# Designing a nanobody against an Agrococcus methionine sulfoxide reductase

This site asks a binder to cover a set of β-strands on which small hydrophobic and hydroxyl side chains lie among glutamates. Burying the greasy parts can pay, but a carboxylate cut off from water needs a polar partner. The target is peptide methionine sulfoxide reductase from Agrococcus jejuensis, possibly a single domain of it. All structures and outcomes here come from a model, and none from an experiment.

Target sequence: MHHDDLDALVDRVPLGWSRHDVDGRAWGLTRVDHAEGRSSTIEGEELGGTGRMSANVWRTASGTHLKPCEMPAEQVLAVLRALPTTD

Starting nanobody: QVQLVESGGGLVQAGGSLRLSCAASGASFRRRLMTWFRQAPGKEREFVAAVAWSSGGTTYLPSVKGRFTISRDNAKNTVYLQMSSLKPEDTAVYYCGGFFSSYDDPGVIRYYWGQGTQVTVSS

Numbering runs sequentially along each chain and follows no antibody scheme. At the outset, the nanobody's CDR1 lies over target T30, E43, C69 and E70, and CDR2 over target V32, H34 and T41. CDR3 covers target E43 to E45, R52 and M71, while framework F37 and F47 rest on target W17. Each mutant is built on the incumbent, the best design so far, and judged against it.

## The three loops over the strands

The first mutant pairs L33R in CDR1 with F99Y in CDR3. L33 rests on target T30 and E43, and F99 lies along target E43, G44 and E45. Against the incumbent, the pair is predicted to bind far more weakly, and it is dropped. The model finds no reliable placement for the nanobody. Both swaps add polar groups where hydrocarbon covers the strands, which may be costly, but their effects cannot be separated.

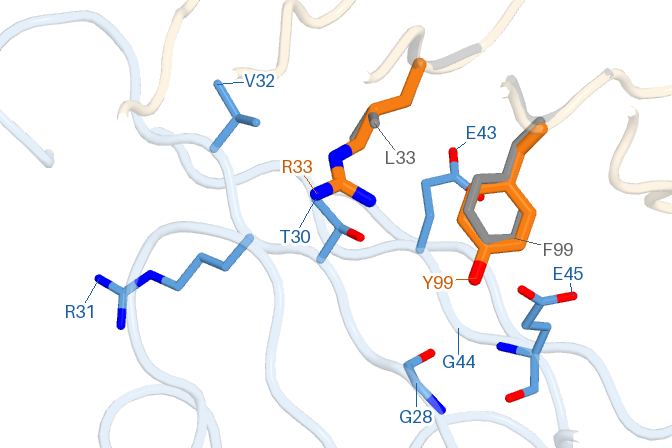
L33R and F99Y overlaid on the incumbent's pose near target T30, V32 and E43 to E45, with old side chains gray, new ones orange and target residues blue. Throughout, dashed lines are the polar contacts of just the one model drawn; the text goes by what most predictions agree on, which may be fewer bonds.

Next come A50G and A52V in CDR2, with I109D in CDR3. A50 grazes target T30 and V32, A52 sits against target V32 and T41, and I109 leans on target R52 and M71. With these swaps, the modelled complex seems far more loosely bound, and no dependable pose emerges. Aspartate might pair with the target's arginine, but it gives up a hydrophobic contact with methionine and brings negative charge near glutamates. Either CDR2 swap could also be responsible.

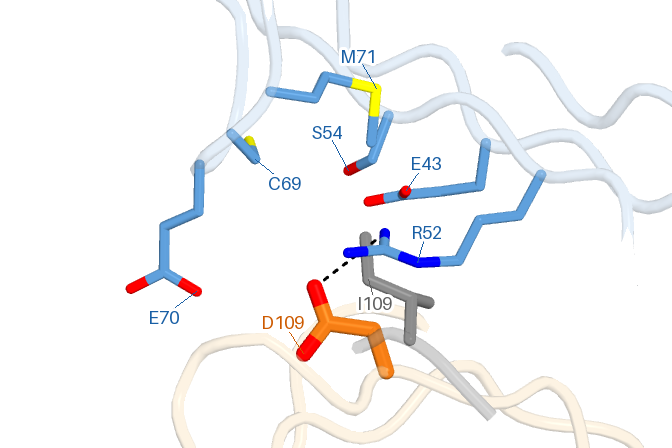
I109D near target E43, R52, E70 and M71.

R32G removes a CDR1 side chain that touches target E43 and C69 and forms a salt bridge with target E70. The resulting nanobody is predicted to bind about as tightly as the incumbent, which stays. G32 only brushes target T41 and E43, and the pose shifts. Binder L33 gains target V32 and T41 and a backbone hydrogen bond to E43, while binder F37 loses target W17, F47 loses G16, and A52 loses V32. The salt bridge appears dispensable, perhaps because closer contact at position 33 compensates.

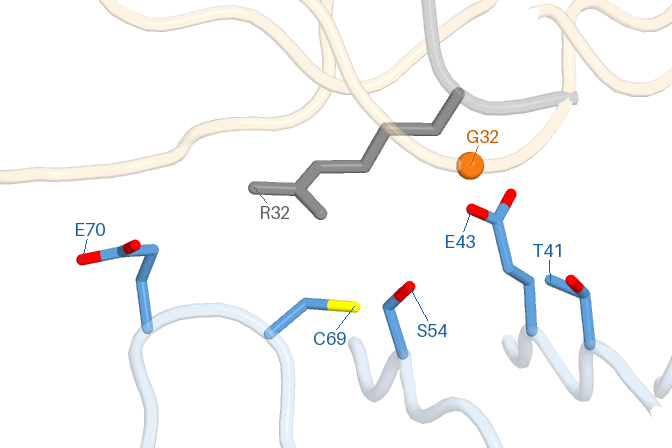
R32G beside target T41, E43, C69 and E70.

G57N in CDR2 is combined with F99Y. G57 lightly touches target V32, D33 and H34, and F99 covers target E43 to E45. Predicted binding versus the incumbent is much weaker, with no settled pose. Asparagine may not suit a backbone shaped around glycine, or the tyrosine hydroxyl may lack a partner.

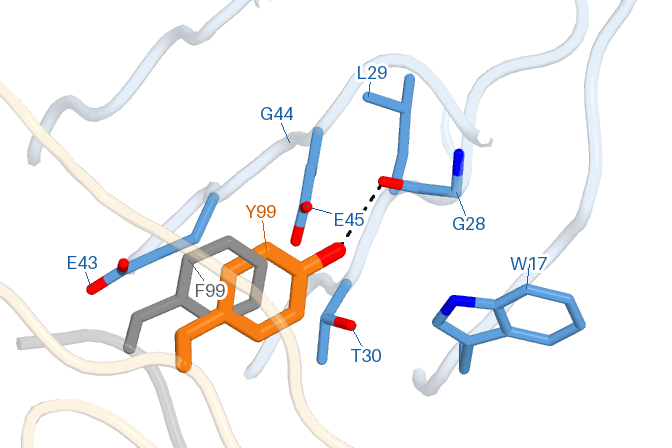
F99Y near target W17, T30 and E43 to E45.

F99E, P106L and G107T all fall in CDR3. F99 lies on target E43 to E45, while P106 and G107 just reach target E70. With this trio, the computed complex seems much looser, and the model cannot place it convincingly. A glutamate facing the target's glutamates probably meets repulsion, and replacing both proline and glycine may reshape the loop.

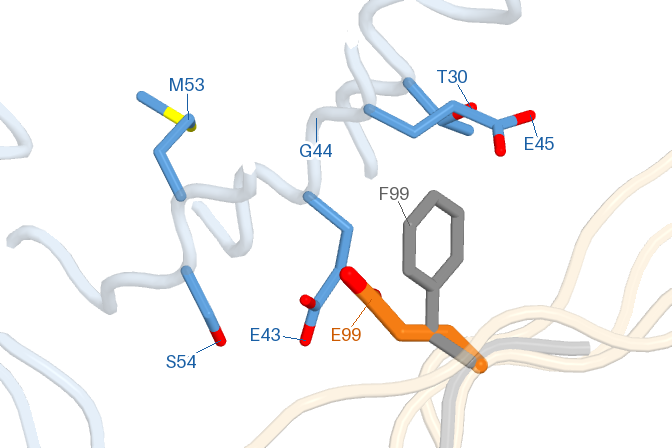
F99E overlaid on the incumbent's pose, with target T30 and E43 to E45.

## Around target T30, V32 and T41

L33F and A50Q enlarge two residues facing the same patch. L33 contacts target T30 and E43, and A50 skims target T30 and V32. This mutant is predicted to be a far looser binder than the incumbent, and its position on the target is unresolved. Crowding is plausible, though either swap could cause it.

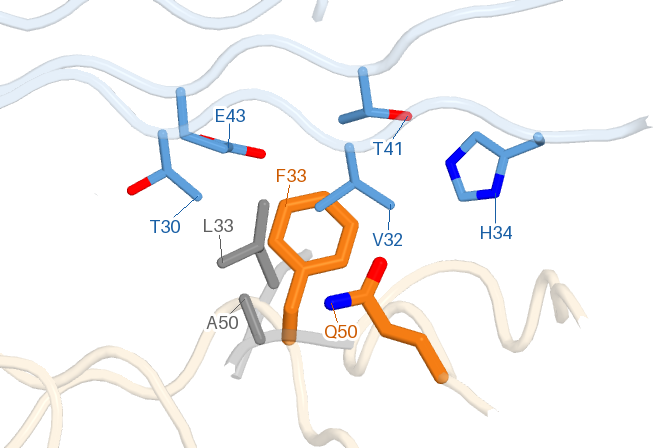
L33F and A50Q among target T30, V32, H34, T41 and E43.

R32W alone replaces the arginine that touches target E43 and C69 and pairs with E70. Set against the incumbent, it is expected to bind far more weakly, and it yields no credible pose. Since glycine is tolerated here, the lost charge is an unlikely explanation by itself. More probably, the broad, rigid indole does not fit beside the glutamates.

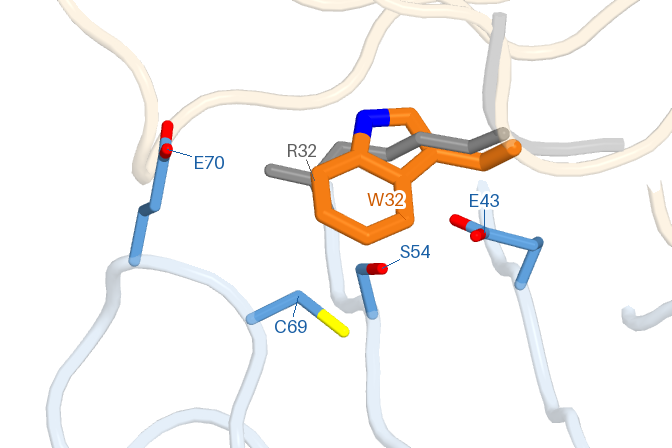
R32W overlaid on the incumbent's pose, near target E43, C69 and E70.

A52H in CDR2 comes with S101K and G107K in CDR3. A52 nestles against target V32 and T41, and the other two are in marginal contact with target E70. With these swaps, the predicted complex seems far less tightly held, and no firm pose results. Lysines near a glutamate look attractive, but any benefit may be outweighed by a bulky ring at 52 or a distorted CDR3.

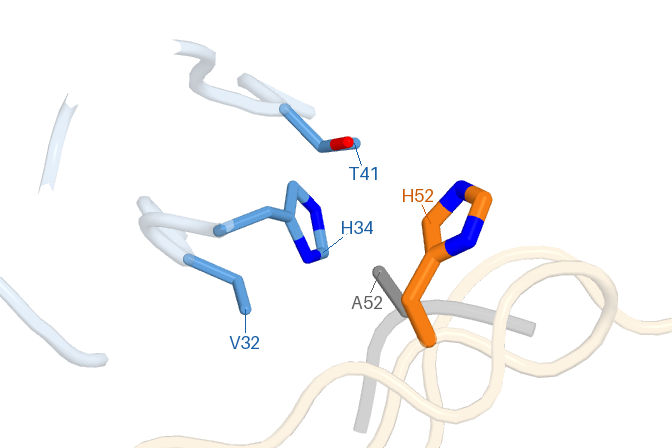
A52H facing target V32, H34 and T41.

Another mutant joins A52I and T59A in CDR2 to F99Y. A52 touches target V32 and T41, T59 grazes target L15, G16, R31 and V32, and F99 covers target E43 to E45. The result is a much looser predicted binder, again without a trustworthy pose. Enlarging A52 and introducing Y99 have each accompanied repeated large losses, but neither is tested alone.

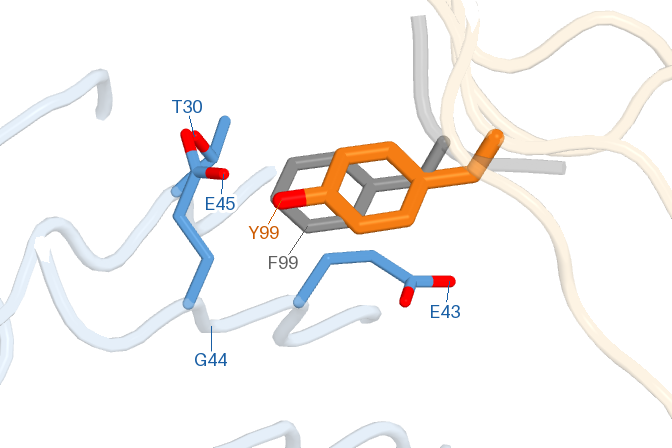
F99Y over target T30 and E43 to E45.

L33I moves the branch point of the CDR1 side chain that rests on target T30 and E43. Compared with the incumbent, predicted binding is stronger, and this mutant takes over. I33 keeps those contacts and adds target V32 and T41. Size and hydrophobicity are essentially unchanged, so shape is the likely reason: branching next to the backbone seems to fill the space between the target's own β-branched residues.

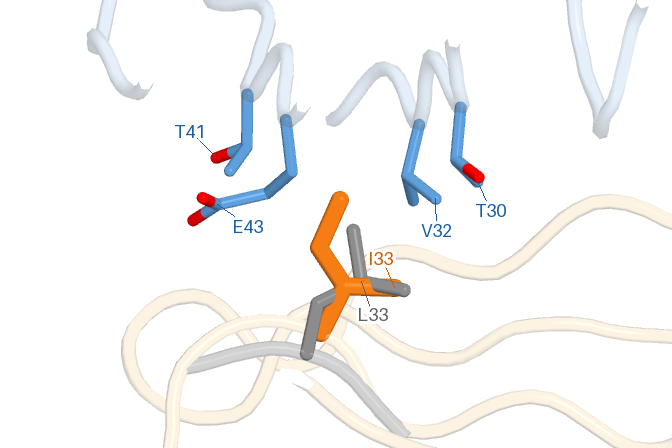
L33I among target T30, V32, T41 and E43.

## CDR3 and the target's glutamates

On the I33 background, F99L replaces the ring lying along target E43, G44 and E45. With this swap, the modelled complex seems more loosely bound, so F99 stays. Leucine retains only target E43. Hydrophobicity alone appears insufficient, as a flat ring can spread over the opening left by the target's glycine and reach the glutamate beyond.

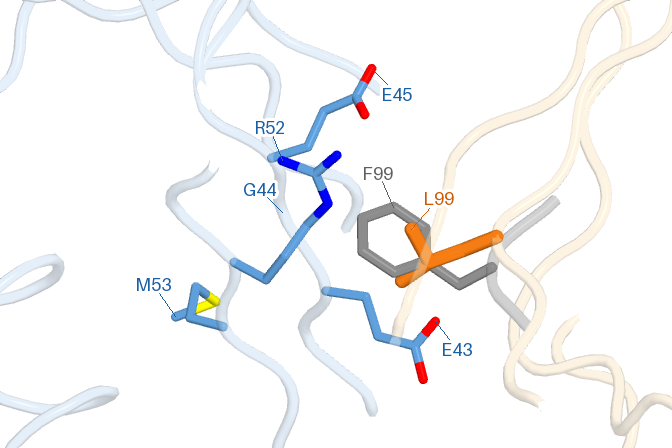
F99L with target E43, G44, E45, R52 and M53.

G107N adds a side chain where CDR3 barely reaches target E70. The mutant is predicted to be a looser binder than the incumbent and is set aside. N107 makes the same faint contact, so the contacts do not explain the loss. The loop may need glycine's backbone freedom.

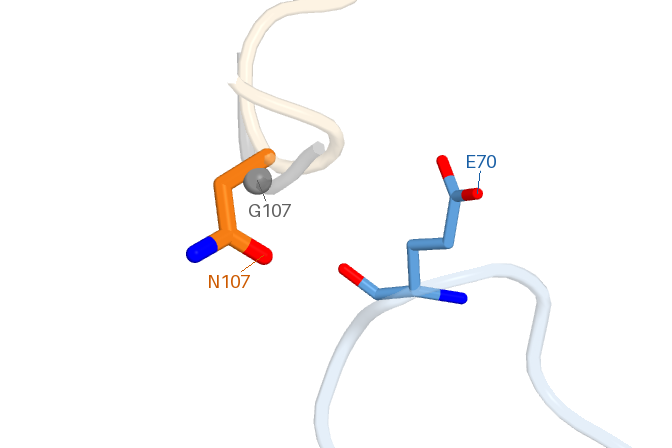
G107N next to target E70.

## CDR2 and its neighbouring loops

T59K in CDR2 is paired with R110Y in CDR3. T59 skims target L15, G16, R31 and V32, and R110 just touches target R52. Relative to the incumbent, computed binding is far weaker, and the pose is undetermined. A long lysine may fit poorly beside target L15 and R31, though the tyrosine could contribute.

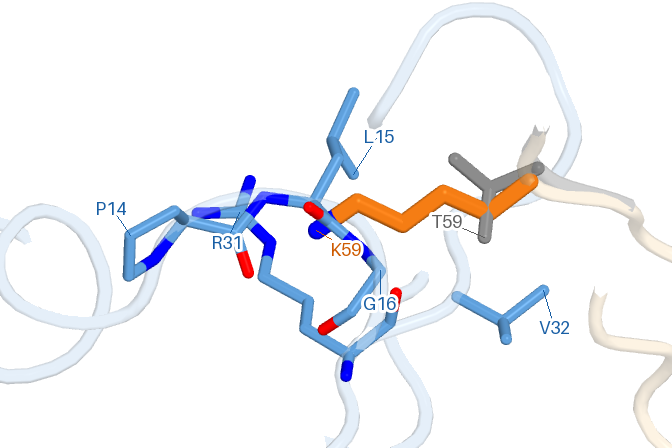
T59K overlaid on the incumbent's pose, near target L15, G16, R31 and V32.

S28T and R32H in CDR1 come with A52G in CDR2. S28 has no lasting target contact, R32 in this incumbent lies against target E43 and C69, and A52 against target V32 and T41. With all three, the predicted complex seems far more tightly bound, and it becomes the incumbent.

H32 packs against target E43 and hydrogen bonds to it, G52 only brushes target V32 and H34, and T28 still makes no steady contact. Elsewhere, binder W53 replaces S55 against target H34, and binder T59 settles onto target L15. Histidine plausibly offers the glutamate a compact polar partner while glycine lets CDR2 reseat, but no single swap can claim the gain.

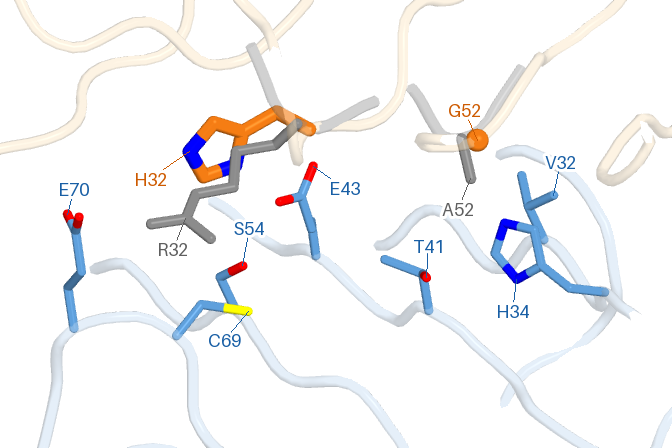
R32H and A52G with target V32, H34, T41, E43 and E70.

T58D and T59N in CDR2 are then combined with F99G. T58 grazes target V32 and D33, T59 rests on target L15, and F99 now covers target R52 as well as E43 to E45. This nanobody is expected to bind far more loosely than the incumbent, and it has no well-defined pose. Deleting the ring probably leaves a gap, and the new aspartate may be repelled by target D33.

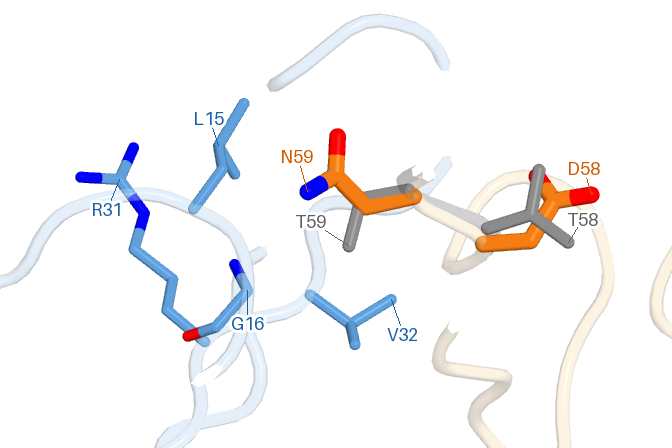
T58D and T59N overlaid on the incumbent's pose, near target L15, G16, R31 and V32.

T59L alone changes the CDR2 threonine resting on target L15. Versus the incumbent, predicted binding is far weaker, and the model cannot settle on a placement. Leucine against leucine sounds favorable, but the site may need threonine's compact branching or its hydroxyl. That would also fit the losses in mutants carrying alanine, lysine or asparagine here.

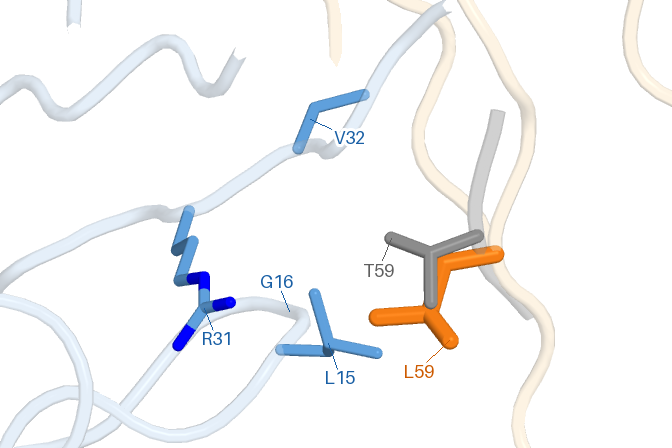
T59L beside target L15, G16, R31 and V32.

H32L in CDR1 is paired with F100Y in CDR3. H32 contacts and hydrogen bonds to target E43, while F100 has no persistent target contact. With the pair, the computed complex seems much more loosely bound and lacks a reliable pose. Leucine may cover the carboxylate without satisfying it, although F100Y could also disturb CDR3.

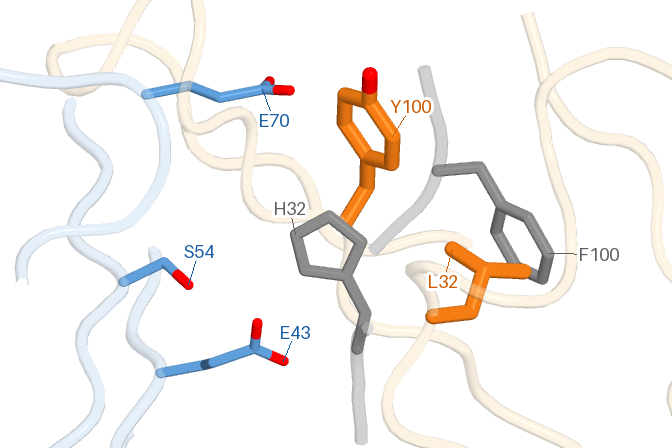
H32L and F100Y overlaid on the incumbent's pose, near target E43, S54 and E70.

G56N in CDR2 comes with Y103P in CDR3. G56 barely reaches target D33, and Y103 has no regular target contact. The mutant is predicted to be a tighter binder than the incumbent and replaces it. N56 brushes target H34, and P103 remains off the target. Binder S54 gains a hydrogen bond to target H34, while binder T59 loses its packing against target L15. The benefit may be indirect, through an adjusted CDR2 or a stiffer CDR3.

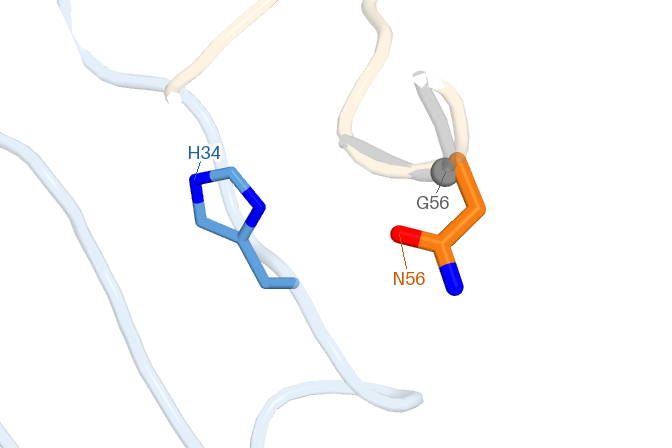
G56N near target H34.

## The assembled complex

The best design carries S28T, R32H, L33I, A52G, G56N and Y103P. It is predicted to bind far more strongly than the starting nanobody, and its interface is modelled with confidence.

Final nanobody: QVQLVESGGGLVQAGGSLRLSCAASGATFRRHIMTWFRQAPGKEREFVAAVGWSSNGTTYLPSVKGRFTISRDNAKNTVYLQMSSLKPEDTAVYYCGGFFSSPDDPGVIRYYWGQGTQVTVSS

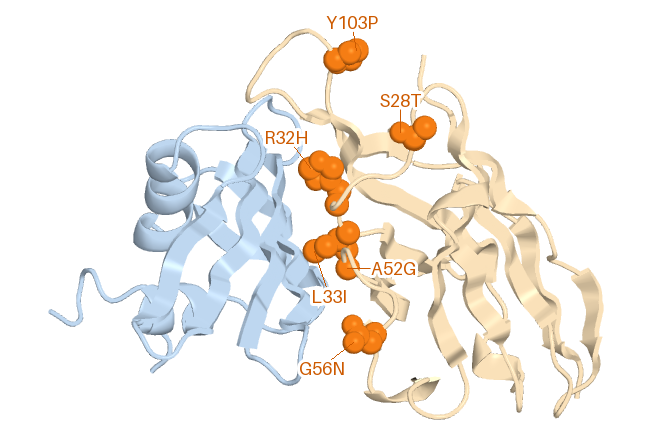
The final complex, with the target pale blue, the binder pale orange and side chains that differ from the start as orange spheres.

## What this target wants

The predictions favor shape-matched hydrophobic cover over the strands, with neutral hydrogen-bonding groups for the polar residues. Target E43 is the hub. Binder H32 hydrogen bonds to it, as does the backbone of I33, whose β-branched side chain fits among target T30, V32 and T41. Position 99 is best served by phenylalanine, which spans target E43 to E45 and R52.

Around that core, binder W53 and S54 hydrogen bond to target H34, with W53 also packing against H34 and W58, and binder S101 hydrogen bonds to target E70. Binder I109 covers target R52 and M71, Y111 lies on E45, and framework F37 and F47 rest on W17. These roles are read from the modelled structure, with no single swap testing them.

The predictions also favor keeping binder position 52 very small, threonine at 59 and glycine at 107, even though their direct contacts are light. Single swaps argue against tryptophan at 32, leucine at 59 or 99, and asparagine at 107. Combined swaps suggest, less firmly, avoiding extra bulk at 33, 50 and 52, polar groups at 99, and new charges over the strands or at 109.